The target is a winged helix-turn-helix transcriptional regulator from unclassified Theionarchaea.

Target sequence: MDEKKEEDFLRVISLKGTRDILKYLDKHGMAQHQQLDAFINTCTLNRRLNQLLKYSLIQHHLDKKDARREWYSLTERGKKILKHLEDMILAVEGPYIDSR

Starting nanobody, numbered sequentially along the chain: QVQLVESGGGLVQAGGSLRLSCAASGFTDSIERMTWYRQAPGKEREWVAAILTGSGFTHYADSVKGRFTISRDNAKNTVYLQMNSLKPEDTAVYYCNVLTKNSGGKFQHYWGQGTQVTVSA

All structures here are computed, as is every judgment that a swap raises, lowers or preserves binding; nothing is measured.

## Variant 1: E32→L

Carrying E32→L in CDR1, the binder is predicted to bind far more weakly than the starting design. The glutamate forms a salt bridge with target R69, hydrogen-bonds to target Q32 and rests against target W71. Leucine can make neither polar bond, which may be why the variant has no reliable modelled pose. The starting design remains the template, the best design so far, on which each variant is built.

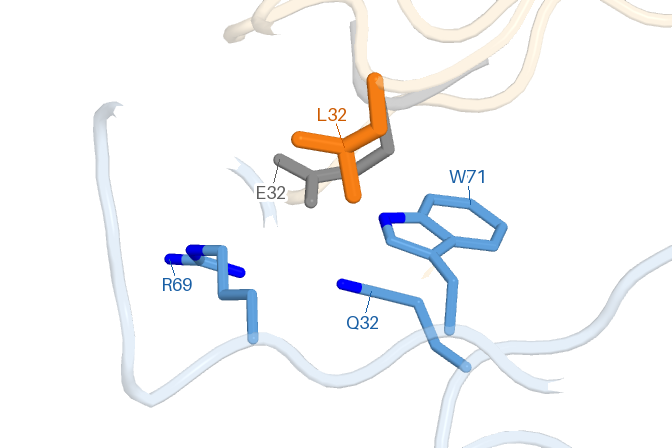
E32→L, with the old side chain in gray, the new one in orange, and target Q32, R69 and W71 in blue. Here and below, any dashes link polar atoms that lie close in one sampled model; the discussion ignores those that don't recur across predictions.

## Variant 2: R33→M

For this binder, R33→M in CDR1 is predicted to help binding. Arginine hydrogen-bonds to the backbone of target H28 and M30 and leans on target W71. Methionine gives up those bonds and lies against both M30 and W71, suggesting that a flexible, uncharged chain suits this hydrophobic patch. M33 enters the template.

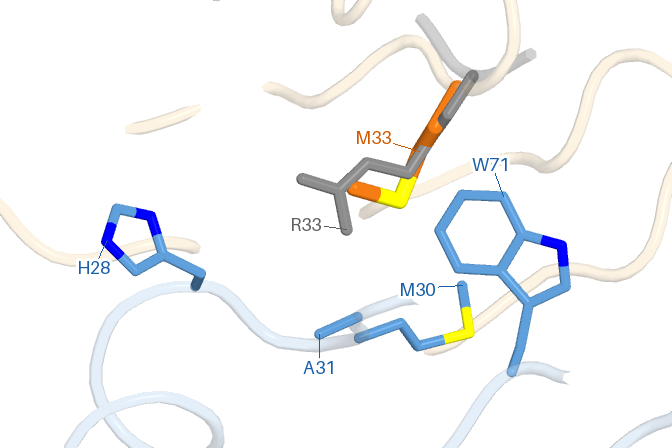
R33→M beside target H28, M30 and W71.

## Variant 3: G54→P and L99→I

Set against the template, the variant with G54→P in CDR2 and L99→I in CDR3 is predicted to bind more weakly. Proline reaches target R69, but the neighboring binder S55 loses its backbone hydrogen bond to target D63. Isoleucine gives up leucine's contact with target W71 and only grazes target Q35. Either a stiffened loop or the altered branching could be responsible, and neither swap is kept.

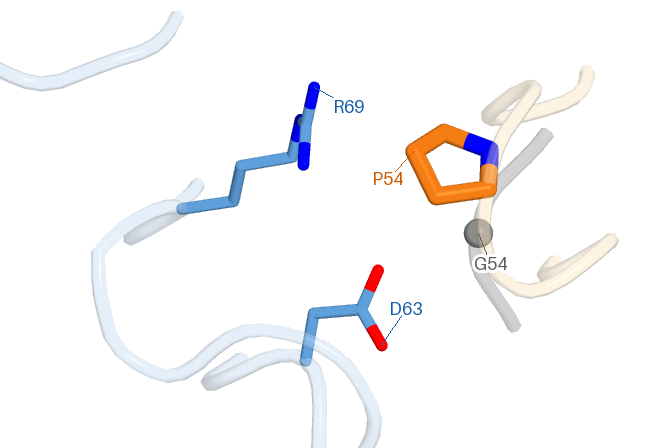
G54→P beside target D63 and R69.

## Variant 4: E32→M and F107→L

Assuming the binder acquires E32→M and the CDR3 swap F107→L, the complex is expected to be about as stable as before. Methionine lies against target R69 and W71 without glutamate's polar bonds, while leucine covers target Q32, Q34 and Q35 as phenylalanine does.

Binder K101 moves its hydrogen bond from target Q34 to the backbone of target R68. The binder's G105 backbone and H109 gain bonds to target Q34 and Q35, respectively. Gains and losses plausibly cancel, and the template is unchanged.

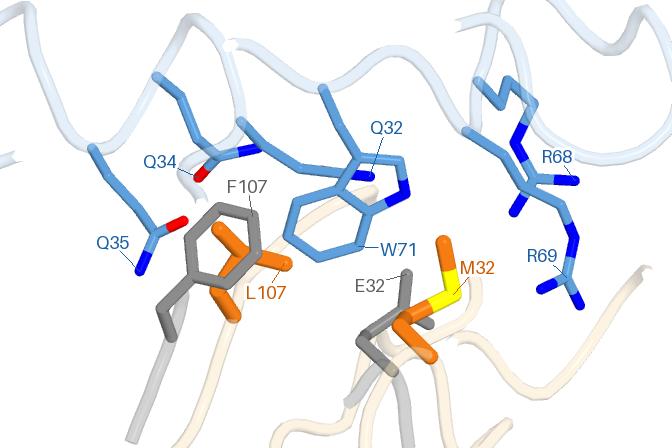
E32→M and F107→L among target Q32, Q34, Q35, R68, R69 and W71.

## Variant 5: M33→G and S55→G

Taken together, M33→G and the CDR2 swap S55→G appear to disfavor predicted binding strongly. Position 33 loses its hold on target M30 and W71, and position 55 trades its hydrogen bonds to target D63 for a faint touch. Glycine removes the side chains and may also loosen both loops, so the cost cannot be assigned to one site. Both swaps are dropped.

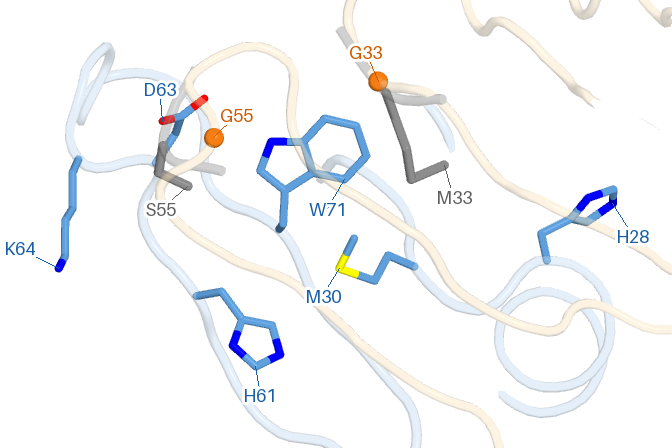
M33→G and S55→G with target M30, D63, W71 and nearby residues.

## Variant 6: E32→M

Carrying E32→M alone, the binder forms a far weaker predicted interaction than the template does. The salt bridge to target R69 and the hydrogen bond to target Q32 disappear, leaving methionine against only target W71. The template keeps E32.

Variant 4 differs from this one solely by F107→L, so that leucine makes methionine tolerable, perhaps through the accompanying CDR3 hydrogen bonds.

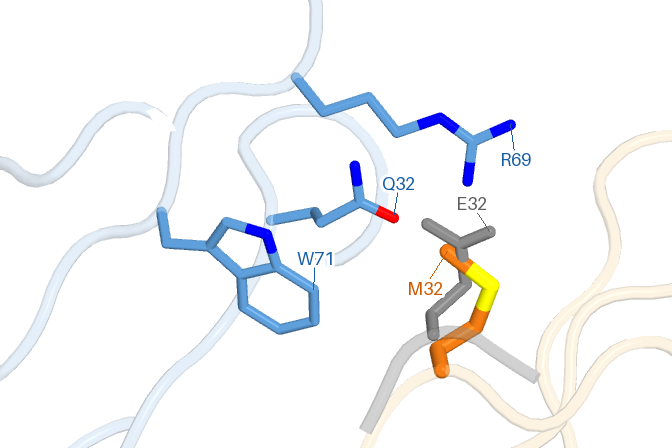
E32→M beside target Q32, R69 and W71.

## Variant 7: L52→F and L99→T

For this binder, L52→F in CDR2 with L99→T is predicted to hinder binding severely. Both leucines touch target W71, and L52 also meets target M30 and D63. The variant cannot be placed on the target with confidence, so its contacts are unknown. Phenylalanine may crowd the site, or threonine may offer too little nonpolar surface. Both leucines stay.

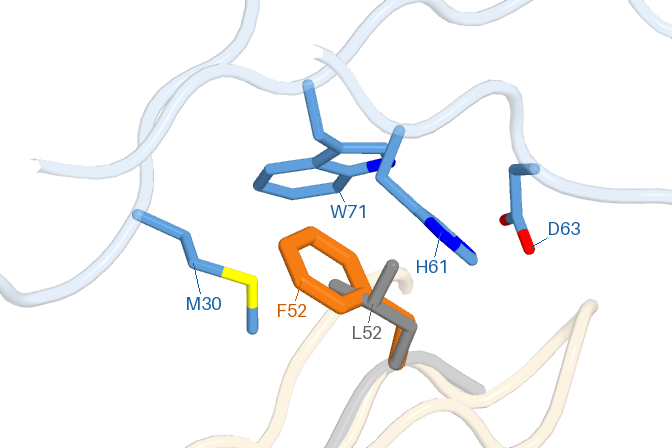
L52→F, laid onto the earlier design's pose, with target M30, H61, D63 and W71.

## Variant 8: G105→D and F107→W

Compared with the template, the variant with G105→D and F107→W in CDR3 binds far more weakly in the prediction. Glycine has no steady target contact, and aspartate merely brushes target Q34. Tryptophan hydrogen-bonds to Q34 and touches target Q32 and W71, but leaves target Q35. Binder E32 and K101 lose their hydrogen bonds to Q32 and Q34, respectively. The larger ring may displace its neighbors, though the added charge could also contribute. Neither swap is adopted.

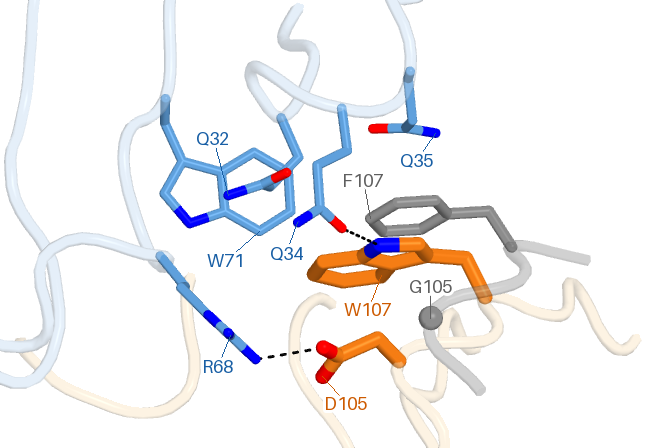
G105→D and F107→W among target Q32, Q34, Q35, R68 and W71.

## Variant 9: L52→D

Should the binder acquire L52→D, the complex is expected to be less stable. Aspartate gains a salt bridge to target R69 and a hydrogen bond to target W71. However, it gives up leucine's contact with target M30 and puts a negative charge beside target D63, which loses its hydrogen bonds to binder S55. Repulsion and lost packing seem to outweigh the new bonds, and L52 stays.

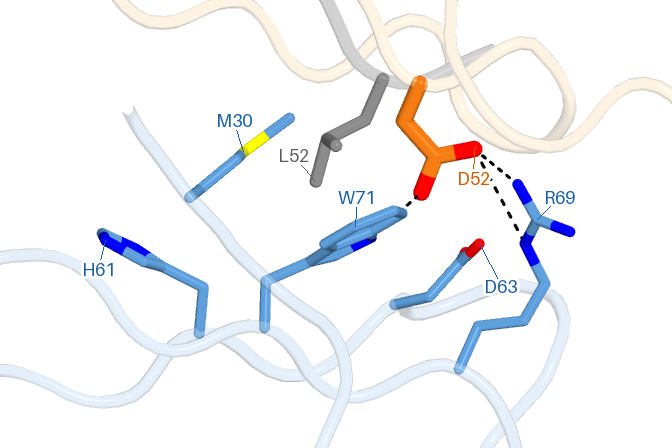
L52→D beside target M30, H61, D63, R69 and W71.

## Variant 10: F107→G

Taken on its own, F107→G appears to disfavor computed binding. The ring spans target Q32, Q34 and Q35, whereas glycine makes no lasting contact, and binder K101 loses its bond to Q34. New packing of binder Y37 on target H28 and binder L99 on Q35 apparently falls short of compensating. Although polar, these glutamines seem to reward a side chain that covers them. The swap is discarded.

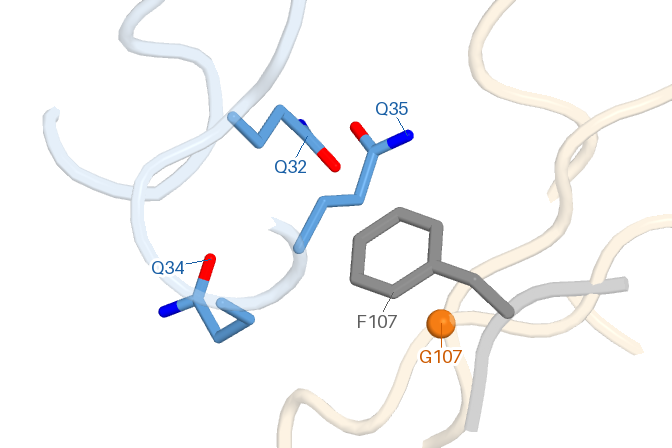
F107→G beside target Q32, Q34 and Q35.

## Variant 11: M33→Y

Carrying M33→Y, the binder is predicted to hold the target far more weakly than the template does. Methionine fits against target M30 and W71, but no dependable pose emerges with tyrosine. Contacts therefore cannot explain the result, though a rigid ring may not fit where a flexible chain does. M33 is retained.

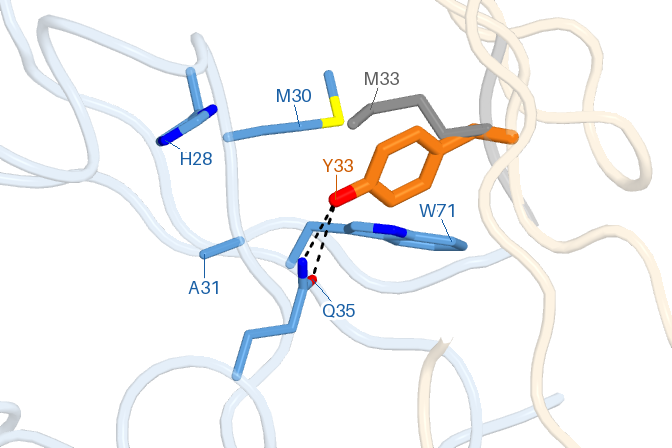
M33→Y beside target H28, M30, Q35 and W71.

## Variant 12: E32→Y and L52→Y

For this binder, E32→Y with L52→Y greatly hinders predicted binding, and the pose shifts. Both positions leave target W71 for the glutamines: binder Y32 hydrogen-bonds to target Q32 and Q34, and binder Y52 to target Q35. The salt bridge to target R69 is gone, as are the links from binder M33, W47 and S55 to target W71, D26 and D63, respectively. Accommodating both rings seems to cost contacts across the interface, and the template stands.

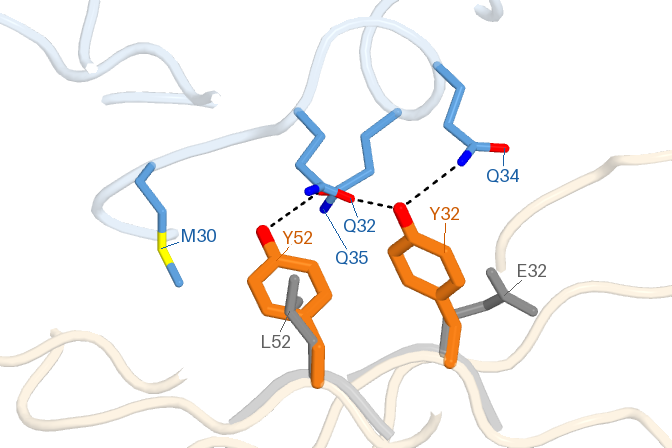
E32→Y and L52→Y, with the old binder laid onto the new pose, beside target M30, Q32, Q34 and Q35.

## Variant 13: A50→L and F107→L

Against the template, the variant with A50→L in CDR2 and F107→L is predicted to bind more tightly. Alanine scarcely reaches target M30, while leucine settles against both G29 and M30 of the target. L107 keeps the contacts with the target glutamines and adds a backbone hydrogen bond to Q34.

Binder T53, G105 and H109 gain hydrogen bonds to target R69, Q34 and Q35, respectively. Among the losses, binder M33 leaves target M30 and binder K101 releases Q34. Fuller packing and a better seated CDR3 may both contribute, and both swaps enter the template.

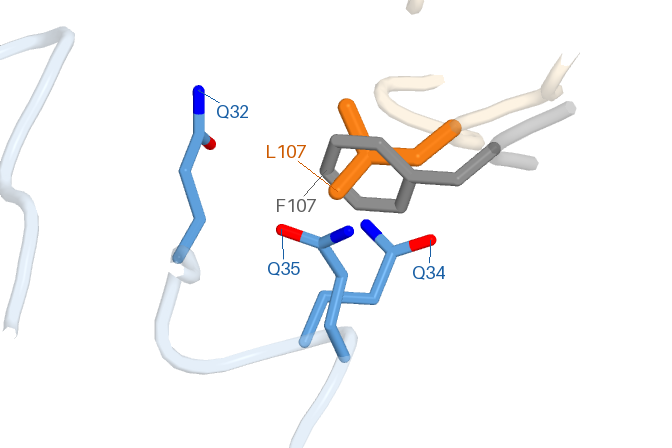
F107→L beside target Q32, Q34 and Q35.

## Variant 14: L52→T and L99→N

Assuming the binder acquires L52→T and L99→N, the modelled complex is far less stable. Threonine still touches target W71 but no longer reaches target M30 or D63. Asparagine leaves W71 and only skims target Q32 and Q35. Hydrogen bonds from binder S30, E32 and G54 are lost too, although the E32 backbone gains one to target R69. Smaller, polar side chains probably cover this hydrophobic patch poorly, and neither is kept.

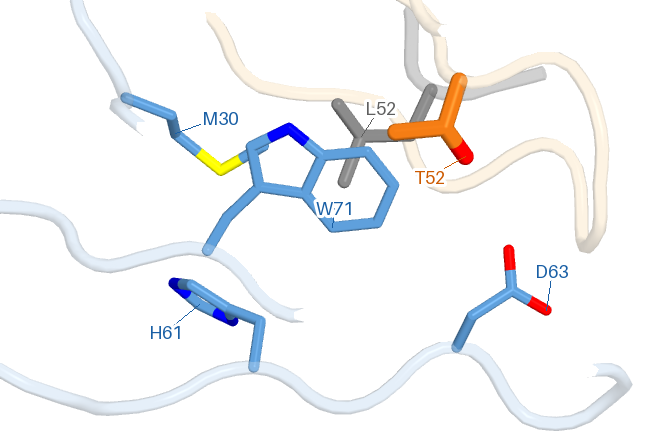
L52→T beside target M30, H61, D63 and W71.

## Variant 15: E32→K and L107→F

Taken as a pair, E32→K and L107→F appear to disfavor predicted binding sharply, and no trustworthy pose results. Lysine puts a positive charge where glutamate pairs with target R69, making repulsion a likely factor. Restoring phenylalanine may also undo the backbone bond from L107 to target Q34. The effects cannot be separated, and both swaps are rejected.

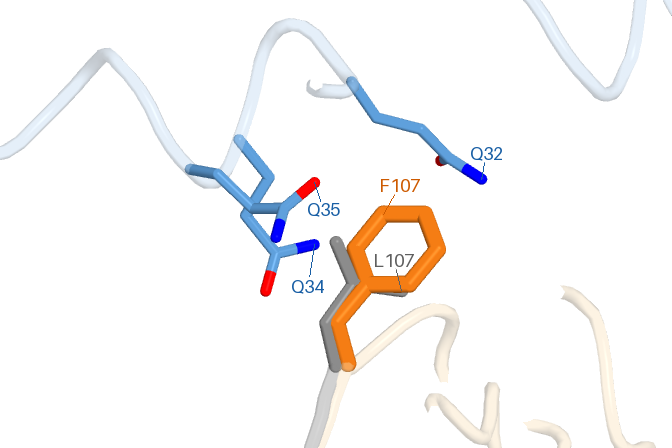
L107→F, laid onto the earlier design's pose, with target Q32, Q34 and Q35.

## Variant 16: E32→M and H109→N

Carrying E32→M and the CDR3 swap H109→N, the binder forms a stronger predicted interaction than the template does. Methionine keeps glutamate's packing on target R69 and W71 but not its polar bonds. Asparagine gives up histidine's hydrogen bond to target Q35, and binder S30 and H59 lose contacts with target R69 and M30, respectively.

The visible gains lie at target R68, where binder K101 packs and hydrogen-bonds to the backbone, and the backbone of binder N102 adds a bond. These may repay the losses, although neither swap can be credited alone. As in variant 4, methionine is tolerated in the company of L107. Both swaps are kept.

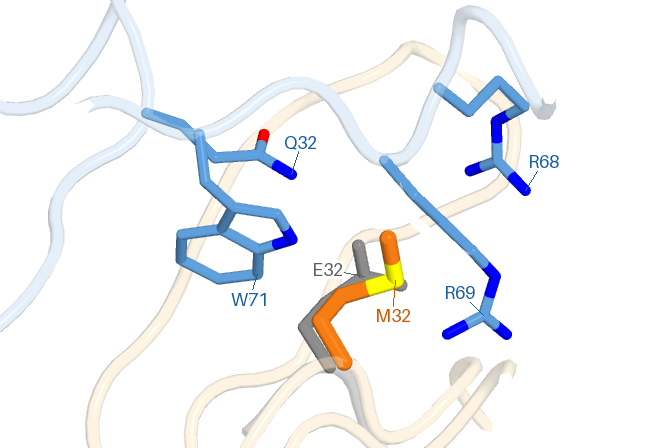
E32→M beside target Q32, R68, R69 and W71.

## The resulting design

Variant 16 is the best design overall, with far better predicted binding than the start. It carries E32→M, R33→M, A50→L, F107→L and H109→N.

Final sequence: QVQLVESGGGLVQAGGSLRLSCAASGFTDSIMMMTWYRQAPGKEREWVALILTGSGFTHYADSVKGRFTISRDNAKNTVYLQMNSLKPEDTAVYYCNVLTKNSGGKLQNYWGQGTQVTVSA

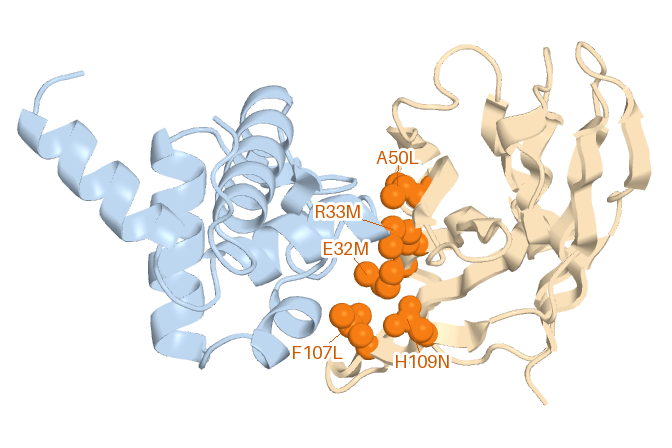
The whole final complex, with the target in pale blue, the binder in pale orange and the side chains that differ from the start as orange spheres.

## What this target wants

The predictions favor medium-sized, nonaromatic hydrophobic side chains over target G29, M30 and W71: methionine at binder position 33 and leucine at 50, 52 and 99, although 50 and 99 change only in paired swaps. They also favor keeping binder G54 and S55, which hydrogen-bond to target D63. Binder Y37, W47, F57 and D62 extend the interface to target H28, D26, H61 and K79, respectively, but their preferences are untested.

Target Q32, Q34 and Q35 are best served by leucine at binder position 107, accompanied by CDR3 backbone hydrogen bonds. At binder position 32, facing target R69, the favored residue depends on context. Glutamate is preferred alongside F107, while methionine succeeds only alongside L107, in variants where CDR3 also engages target R68.

The predictions disfavor aromatic rings at binder positions 32, 33 and 52, lysine facing target R69, aspartate beside target D63, proline at binder position 54, and glycine in place of a contacting side chain, though several of these warnings rest on paired swaps.